# Redesigning a helical minibinder against a cupredoxin domain

The target is a cupredoxin domain-containing protein from Dyella, and the sequence here may be one domain of it. Cupredoxin folds are best known for binding copper.

Target: MRYALTSLLAAIVLMAWPSRALANLPYESMAAAVQERMESFWFGHRAQPSQATRTIVVVMQGSRFIPANMTVRRGETVRFQITNRDRIAHEFVLGDAAEQAEHEREMASMPGMPMNDPNGVTIAPGTTGNLVWTFTSAGELQYACHLPGHYEEGMVGQLTISE

The starting design is a 69-residue minibinder.

Starting design: DDDDDDDDDDEEERRRMVKRLFKRFMRKKVAELGPEEIFSLNFPKYVRVYYRRFMRVMRPLLAEADDDD

Modelled complex:
């Protein structure tokens, strides 16, 4: 979403009002810009299923991800189809190592914190869920579960976003 | 003496706008939750998590708006 927030801010400035007059910006335009940035990440943003050009099948079993490693390309929109074969819920959360560590601390401090952010889903036991994501920058990510103990005990996979 | 310090007034107006934006954002986040999630939610911690994230987004937006000032 970095490009989208920059584009949204530029679009707001181009469409209606001078950049100098932030105090005079319509509240709704700033609210839209903030919402857009809250839903984006340096590595991209959630996308619609119709935008995906590839599906990657992910299985959660034994509190592990299969596959444990993936590669995607910068600019690609991928649908992750995630099947939970365990008897407990699991998360599938995208983020770099620092972002995952922060989420781990948040989950530890607030057990049962709901997953209602764009970069993650909770998959109920025995069910299949989806996350559709457009990757906008090359780099290294993880996909992880932060239910208590899971990340620390190795419920994490490595995702490379290639040029 | 009776002249307003325009910088102080602008800063206070900015703070009020940021507070309103955060409250709006939090109302939308809470509206995404179901009744069971709301019932068991530790609201102060939930708000604190999102305030930290919100300000991480908000500071650059405010800085971009101030470039020409």

Two long binder helices, the first and the third, supply most of the contacts. Leu21, Arg24 and Phe25 on helix 1 meet a target helix around Tyr27, Ala31 and Met38. Further along, Lys29 bonds with target Asn116 and Asp117. On helix 3, Tyr46, Val49 and Tyr50 face the target's methionine-rich loop, Met110 to Asp117. Arg53 and Arg56 pair with target Glu106, Asp117 and Glu102, while Val57, Met58 and Leu61 cover Val34, Arg37 and Met38.

Structures and outcomes alike are computed, not measured: each verdict on binding reflects how a structure prediction model judged the interface. Edits arrive in groups, so an outcome belongs to the group unless another variant separates its members.

## L21F, V49H, R56S

In the starting design, the first incumbent, Leu21 packs against target Tyr27, Met30 and Ala31. Val49 lies on Glu106 and Met113, and Arg56 forms a salt bridge with Glu102.

What happens to target binding when the binder carries L21F, V49H and R56S?

Prediction: binding probably deteriorates sharply. Phe21 keeps its neighbors and adds target Val34, and His49 hydrogen-bonds to Glu106. Ser56 holds nothing steadily, probably because it has no charge to offer Glu102. The incumbent stays.

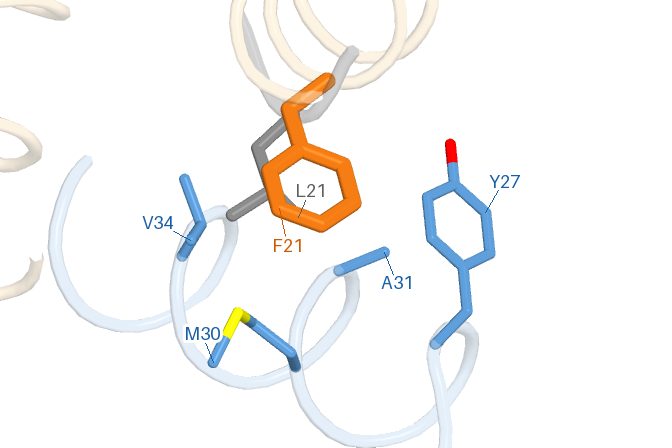
Close-up of L21F, with the old side chain gray, the new one orange and target residues Tyr27, Met30, Ala31 and Val34 blue. In every panel, a dashed line is a polar contact in that particular model; the text goes by what most predictions agree on, which may be fewer bonds.

## K29I, L61I, E64S

Lys29 hydrogen-bonds to target Asn116 and pairs with Asp117. Leu61 packs on Val34 and Arg37, and Glu64 forms a salt bridge with Arg37.

How does the K29I, L61I, E64S variant fare against the target, compared with the incumbent?

Prediction: it fares much worse. The model settles on no reliable pose, so there are no new contacts to read. Two charged side chains are gone, which plausibly costs both salt bridges. The incumbent stays.

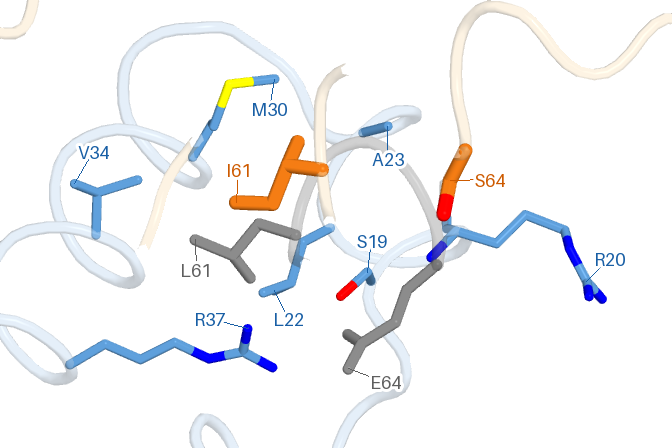
Close-up of L61I and E64S near target residues Met30, Val34 and Arg37.

## L21I, Y50H, V57D

Leu21 still covers target Tyr27, Met30 and Ala31. Tyr50 packs on Met113 and Asp117 and hydrogen-bonds to Asn116 and Asp117. Val57 rests on Arg37 and Met38.

Do L21I, Y50H and V57D raise binding?

Prediction: they don't; they lower it sharply. Again the pose is unreliable, so contacts cannot settle the cause. One plausible strain is Asp57, a charged residue where a greasy one met Met38. The incumbent stays.

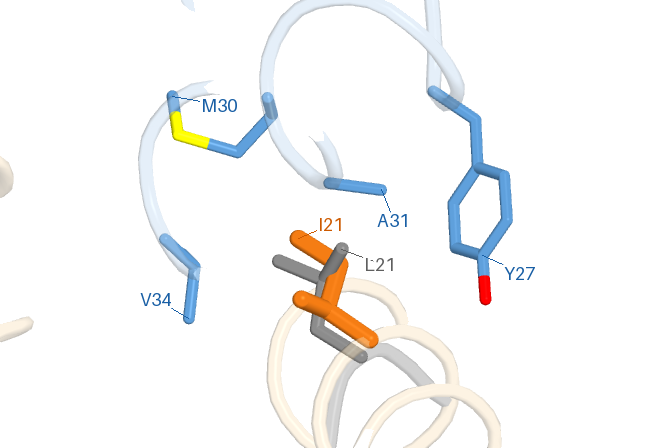
Close-up of L21I, the variant laid onto the earlier design's pose, with target residues Tyr27, Met30, Ala31 and Val34.

## R24S, L33V, V57L

Arg24 packs on target Tyr27 and Ala31 and forms a salt bridge with Glu28. Leu33 sits on Pro114 and Asn116, and Val57 on Arg37 and Met38.

What happens to target binding with R24S, L33V and V57L in place?

Prediction: binding probably deteriorates. Leu57 keeps both of its neighbors, but Ser24 and Val33 make only faint contact with Tyr27 and Asn116. Both are smaller than what they replace, and Ser24 also lacks the charge to pair with Glu28. The incumbent stays.

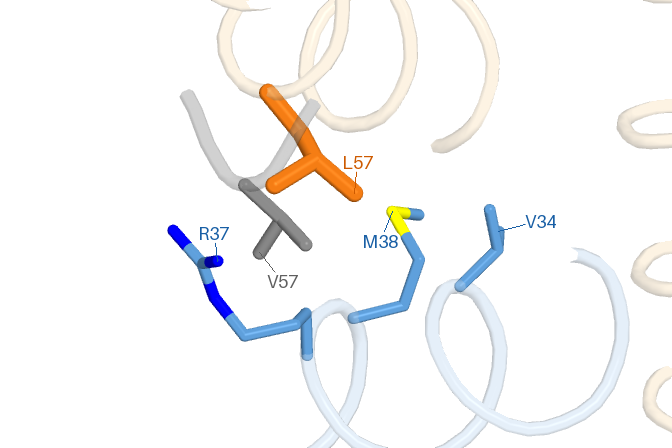
Close-up of V57L against target residues Val34, Arg37 and Met38.

## E13A, P44A, R53K

Glu13 and Pro44 have no steady target contact. Arg53 forms salt bridges with target Glu106 and Asp117.

How does the E13A, P44A, R53K variant compare with the incumbent against the target?

Prediction: it fares better. Lys53 keeps its salt bridge with Glu106 and now packs on Met115, which suits a side chain that is both charged and partly greasy. The pose also shifts, and binder Asn42 gains a hydrogen bond to the backbone of Pro111. The three edits are not separated here. This variant becomes the incumbent, and all three are carried forward.

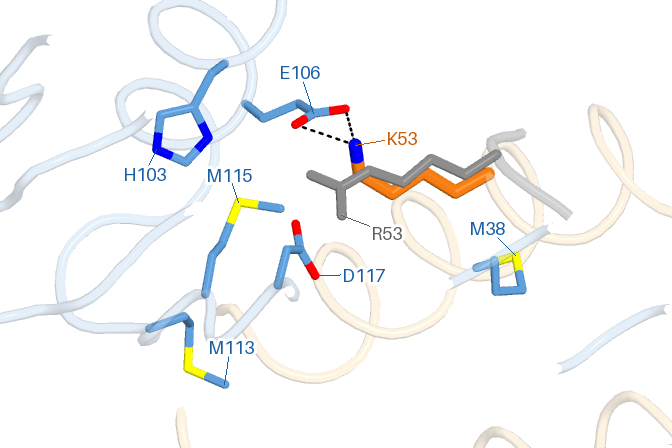
Close-up of R53K beside target residues Glu106, Met113, Met115 and Asp117.

## R24Q, F25H, Y50F

In the new incumbent, Arg24 pairs with target Glu28 and packs on Ala31, and Phe25 packs on Met38. Tyr50 packs on Met115 and Asp117, with a hydrogen bond to Asp117.

Does the R24Q, F25H, Y50F trio raise binding?

Prediction: it doesn't; it lowers it sharply. Gln24 bonds to Tyr27 instead, His25 moves to Val34 and Gln35, and Phe50 packs on Met38 and Met115. Gln24 cannot replace the lost charge pair, and Phe50 has no hydroxyl to bond with Asp117. The incumbent stays.

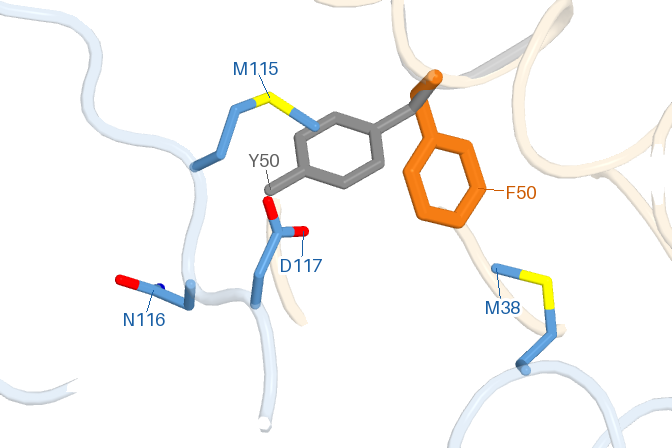
Close-up of Y50F near target residues Met38, Met115, Asn116 and Asp117.

## R14K, M26L, A65L

None of the three original residues, Arg14, Met26 or Ala65, has a steady target contact.

What happens to target binding when the binder carries R14K, M26L and A65L?

Prediction: binding probably improves. Leu65 now packs on target Leu22 and Met30, and Lys14 also reaches Leu22, while Leu26 still touches nothing. A larger greasy side chain at 65 plausibly helps by covering greasy target surface, though the trio arrived together. It becomes the incumbent, with all three edits carried forward.

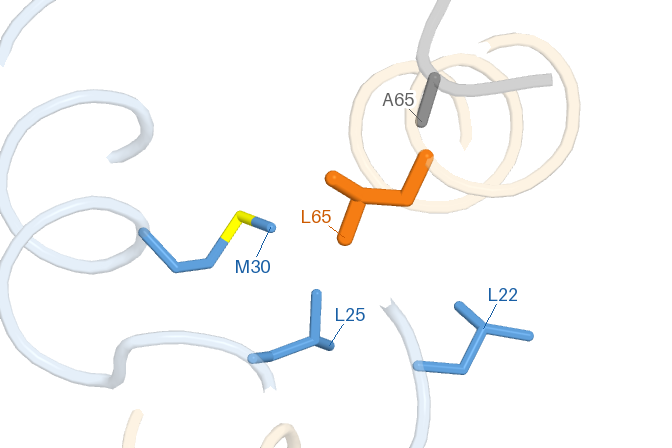
Close-up of A65L with target residues Leu22, Leu25 and Met30.

## D10Y, F39G, N42A

Asp10 and Phe39 have no steady target contact. Asn42 packs on target Met110 and hydrogen-bonds to the backbone of Pro111.

How does the D10Y, F39G, N42A variant fare beside the incumbent?

Prediction: it fares about equally. Tyr10 gains packing on Leu25, and Ala42 packs on Met110 and Met113 but, lacking a polar group, gives up the hydrogen bond. Gains and losses may simply offset. The incumbent stays.

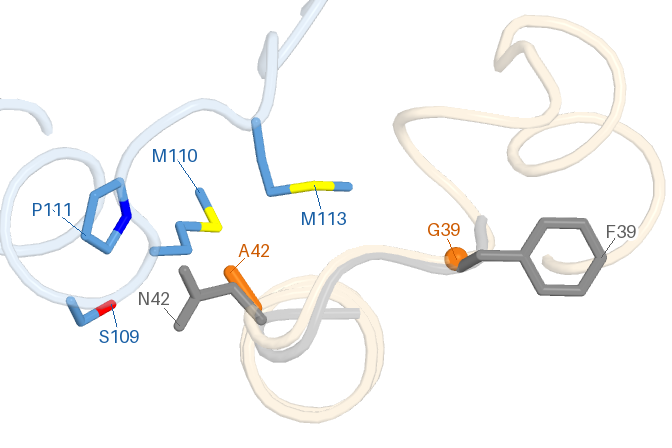
Close-up of N42A and F39G, with target residues Ser109, Met110, Pro111 and Met113.

## K14M, R20V, L61Y

Lys14 packs on target Leu22 and Arg20 on Tyr27. Leu61 covers Met30, Ala33, Val34 and Arg37.

Do K14M, R20V and L61Y raise binding?

Prediction: they don't; they lower it sharply. Val20 keeps Tyr27, but Met14 loses Leu22 and Tyr61 keeps only Arg37. The bulkier, more polar tyrosine probably suits this greasy patch less well than leucine. The incumbent stays.

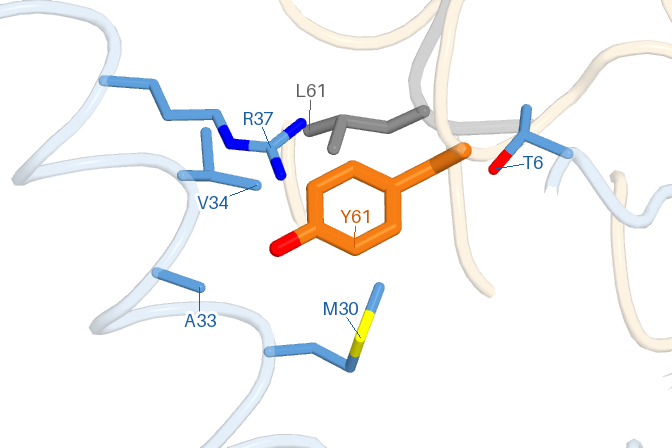
Close-up of L61Y against target residues Met30, Ala33, Val34 and Arg37.

## F25Y, Y46F, R56K

Phe25 packs on target Ala31, Val34, Gln35 and Met38. Tyr46 packs on Met110, Met113 and Met115, and Arg56 pairs with Glu102.

What happens to target binding with F25Y, Y46F and R56K?

Prediction: binding probably deteriorates sharply. Lys56 keeps its salt bridge, but Tyr25 retains only Met38, and Phe46 swaps two methionines for Pro114. The added hydroxyl at 25 may sit poorly among greasy neighbors. The incumbent stays.

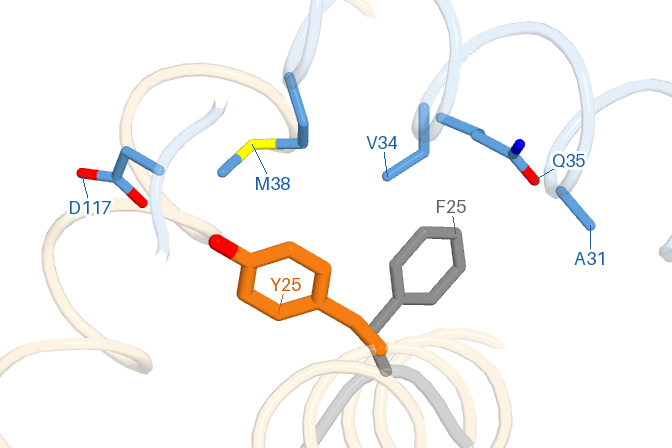
Close-up of F25Y near target residues Ala31, Val34, Gln35 and Met38.

## K45R, R56K, L62A

Lys45 only grazes target Ser109 and Met110, Arg56 pairs with Glu102, and Leu62 has no steady contact.

How does the K45R, R56K, L62A variant fare against the target, set beside the incumbent?

Prediction: it fares worse. The edited positions keep essentially the same contacts, so they do not explain the drop. Elsewhere, Phe25 loses its packing on Ala31, Val34 and Gln35. The incumbent stays.

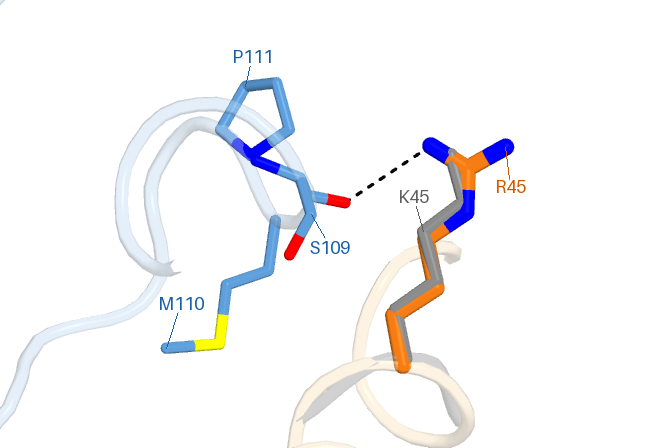
Close-up of K45R, the old binder laid onto the new pose, with target residues Ser109, Met110 and Pro111.

## K14R, F25L, L62Y

Lys14 packs on target Leu22, and Phe25 on Ala31, Val34, Gln35 and Met38. Leu62 touches nothing steadily.

Does the K14R, F25L, L62Y trio raise binding?

Prediction: it doesn't; it lowers it sharply. Tyr62 gains Ala23, but Arg14 loses Leu22 and Leu25 keeps only Gln35. Leucine is smaller than phenylalanine and has no ring, so it probably covers less of this patch. The incumbent stays.

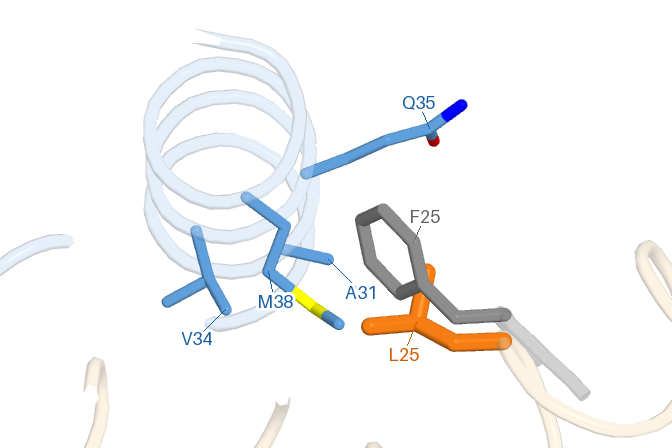
Close-up of F25L with target residues Ala31, Val34, Gln35 and Met38.

## K14E, K29R, D66E

Lys14 packs on target Leu22. Lys29 hydrogen-bonds to the backbone of Met115 and Asn116, and Asp66 has no steady contact.

What happens to target binding when the binder carries K14E, K29R and D66E?

Prediction: binding probably deteriorates. Glu14 loses Leu22, and Arg29 keeps the bond to Asn116 but not Met115. Glu14's shorter, oppositely charged side chain may be a poorer partner for Leu22. The incumbent stays.

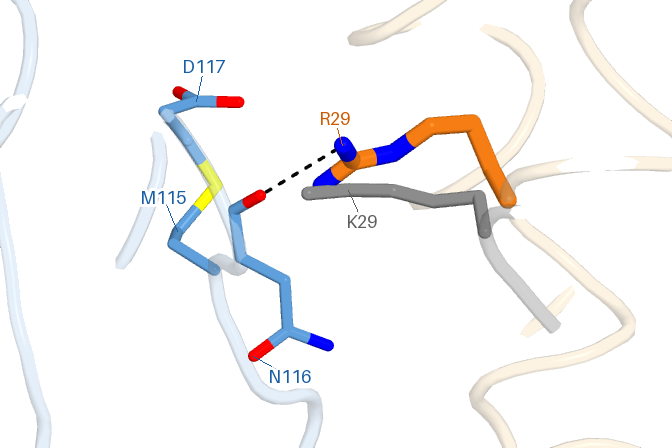
Close-up of K29R beside target residues Met115, Asn116 and Asp117.

## A13V, L61R, D69E

Ala13 grazes target Ala23, and Asp69 touches nothing steadily. Leu61 packs on Met30, Ala33, Val34 and Arg37.

How does the A13V, L61R, D69E variant measure up to the incumbent?

Prediction: it fares much worse. No trustworthy pose emerges, so the contacts cannot say why. Arg61 would, however, put a positive charge near target Arg37, where repulsion is likely. The incumbent stays.

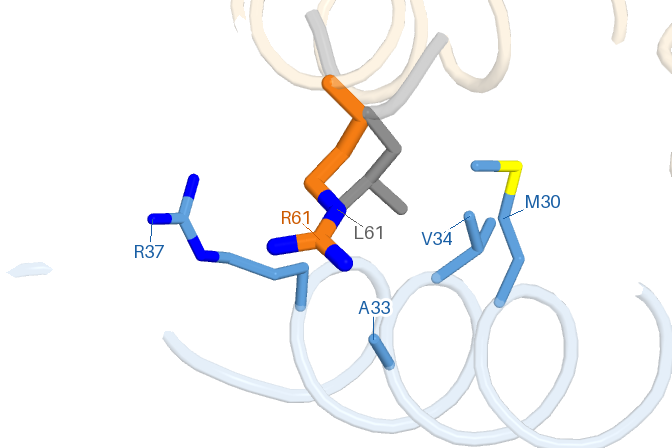
Close-up of L61R near target residues Met30, Ala33, Val34 and Arg37.

## V18T, K53R, R56K

Val18 has no steady contact. Lys53 pairs with target Glu106 and Asp117 and packs on Met115, and Arg56 pairs with Glu102.

Do V18T, K53R and R56K raise binding?

Prediction: they don't; they lower it. Arg53 keeps both salt bridges but loses Met115, and Lys56 only grazes Glu102. Charge alone therefore does not seem to be enough at 53, though the edits are not separated. The incumbent stays.

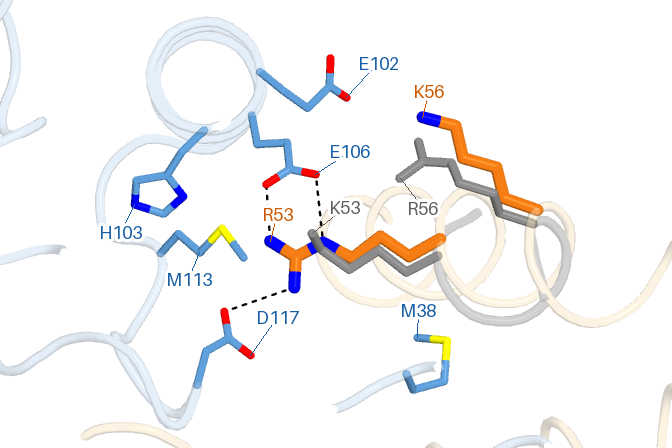
Close-up of K53R and R56K, the old binder laid onto the new pose, with target residues Glu102, Glu106 and Asp117.

## L33F, P60Y, L61I

Leu33 packs on target Pro114, and Pro60 grazes Arg37. Leu61 covers Met30, Ala33, Val34 and Arg37.

What happens to target binding with L33F, P60Y and L61I?

Prediction: binding probably deteriorates. Phe33 adds Met113 and Tyr60 packs on Arg37, while Ile61 loses Arg37. Binder Glu64 also drops its salt bridge with Arg37, a charge pair whose loss may outweigh the added packing. The incumbent stays.

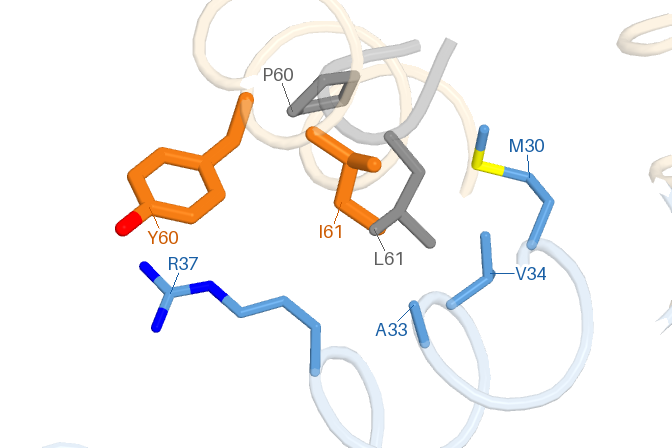
Close-up of L61I and P60Y around target residues Met30, Ala33, Val34 and Arg37.

## A13L, L21A, F54I

Ala13 grazes target Ala23. Leu21 packs on Tyr27, Met30 and Ala31, and Phe54 on Val34.

How does the A13L, L21A, F54I variant fare against the target, relative to the incumbent?

Prediction: it fares much worse. Ala21 keeps only Ala31, Ile54 trades Val34 for Met38, and Leu13 touches nothing steadily. Alanine is probably too small to fill leucine's place. The incumbent stays.

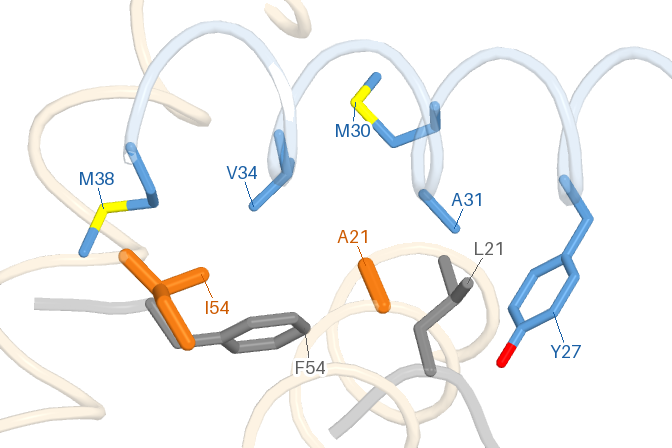
Close-up of L21A and F54I with target residues Tyr27, Met30, Ala31, Val34 and Met38.

## K14M, M17W, K45E

Lys14 packs on target Leu22, and Met17 on Leu25, Tyr27 and Met30. Lys45 grazes Ser109 and Met110.

Does the K14M, M17W, K45E trio raise binding?

Prediction: it doesn't; it lowers it sharply. Trp17 loses Leu25, Met14 only grazes Leu22, and Glu45 packs on Met110. The pose shifts and Phe25 loses most of its packing. Tryptophan's bulk may be hard to accommodate at 17. The incumbent stays.

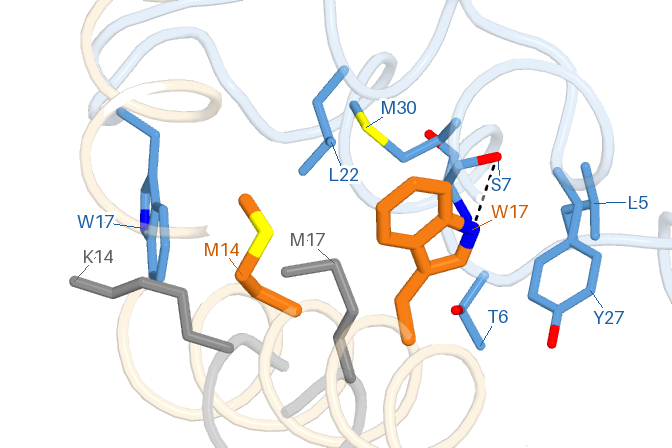
Close-up of M17W and K14M near target residues Trp17, Leu22, Tyr27 and Met30.

## The final design

The overall best is the last incumbent: the starting design plus E13A, P44A, R53K, R14K, M26L and A65L. It is predicted to bind better than the start, with a confident modelled interface.

Final design: DDDDDDDDDDEEAKRRMVKRLFKRFLRKKVAELGPEEIFSLNFAKYVRVYYRKFMRVMRPLLAELDDDD

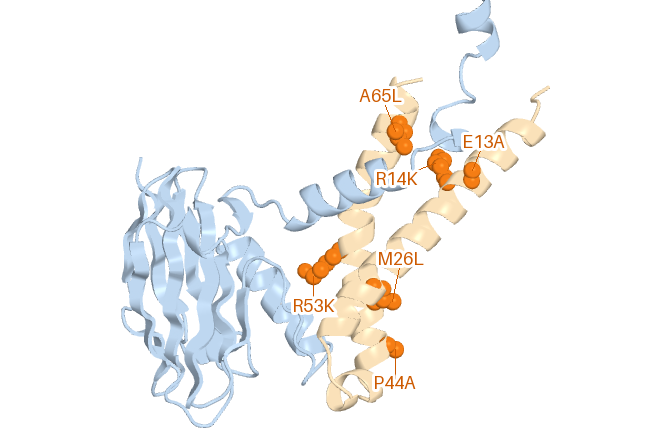
The whole final complex, target pale blue and binder pale orange, with the side chains that differ from the start shown as orange spheres.

## What this target wants from a binder

The predictions favor a greasy core, held by Leu21, Phe25 and Leu61, against the target helix from Tyr27 to Met38. Phenylalanine, isoleucine and alanine at 21 all sit in losing variants, as do histidine, tyrosine and leucine at 25, and isoleucine, tyrosine and arginine at 61. Every one of those variants carried other edits, so the pattern is suggestive, not proven. Leu65 appears to extend this core to target Leu22 and Met30.

Around it, the predictions favor matched charge: Arg24 for target Glu28, Arg56 for Glu102, Lys53 for Glu106 and Asp117, and Glu64 for Arg37. Lysine at 56 can keep the pairing, yet it appears only in losing variants. At 53, lysine looks preferable to arginine, perhaps because it also packs on Met115.

Facing the loop, the modelled interface uses Tyr46 and Tyr50 on helix 3, and Lys29 for the backbone of Met115 and Asn116. Asn42 looks more negotiable, since a variant with alanine there holds level.

What to avoid, on these predictions, is shrinking or adding polarity to the core, dropping a paired charge, or assuming that extra bulk helps: Phe33 and Trp17 both appear in variants that lose ground.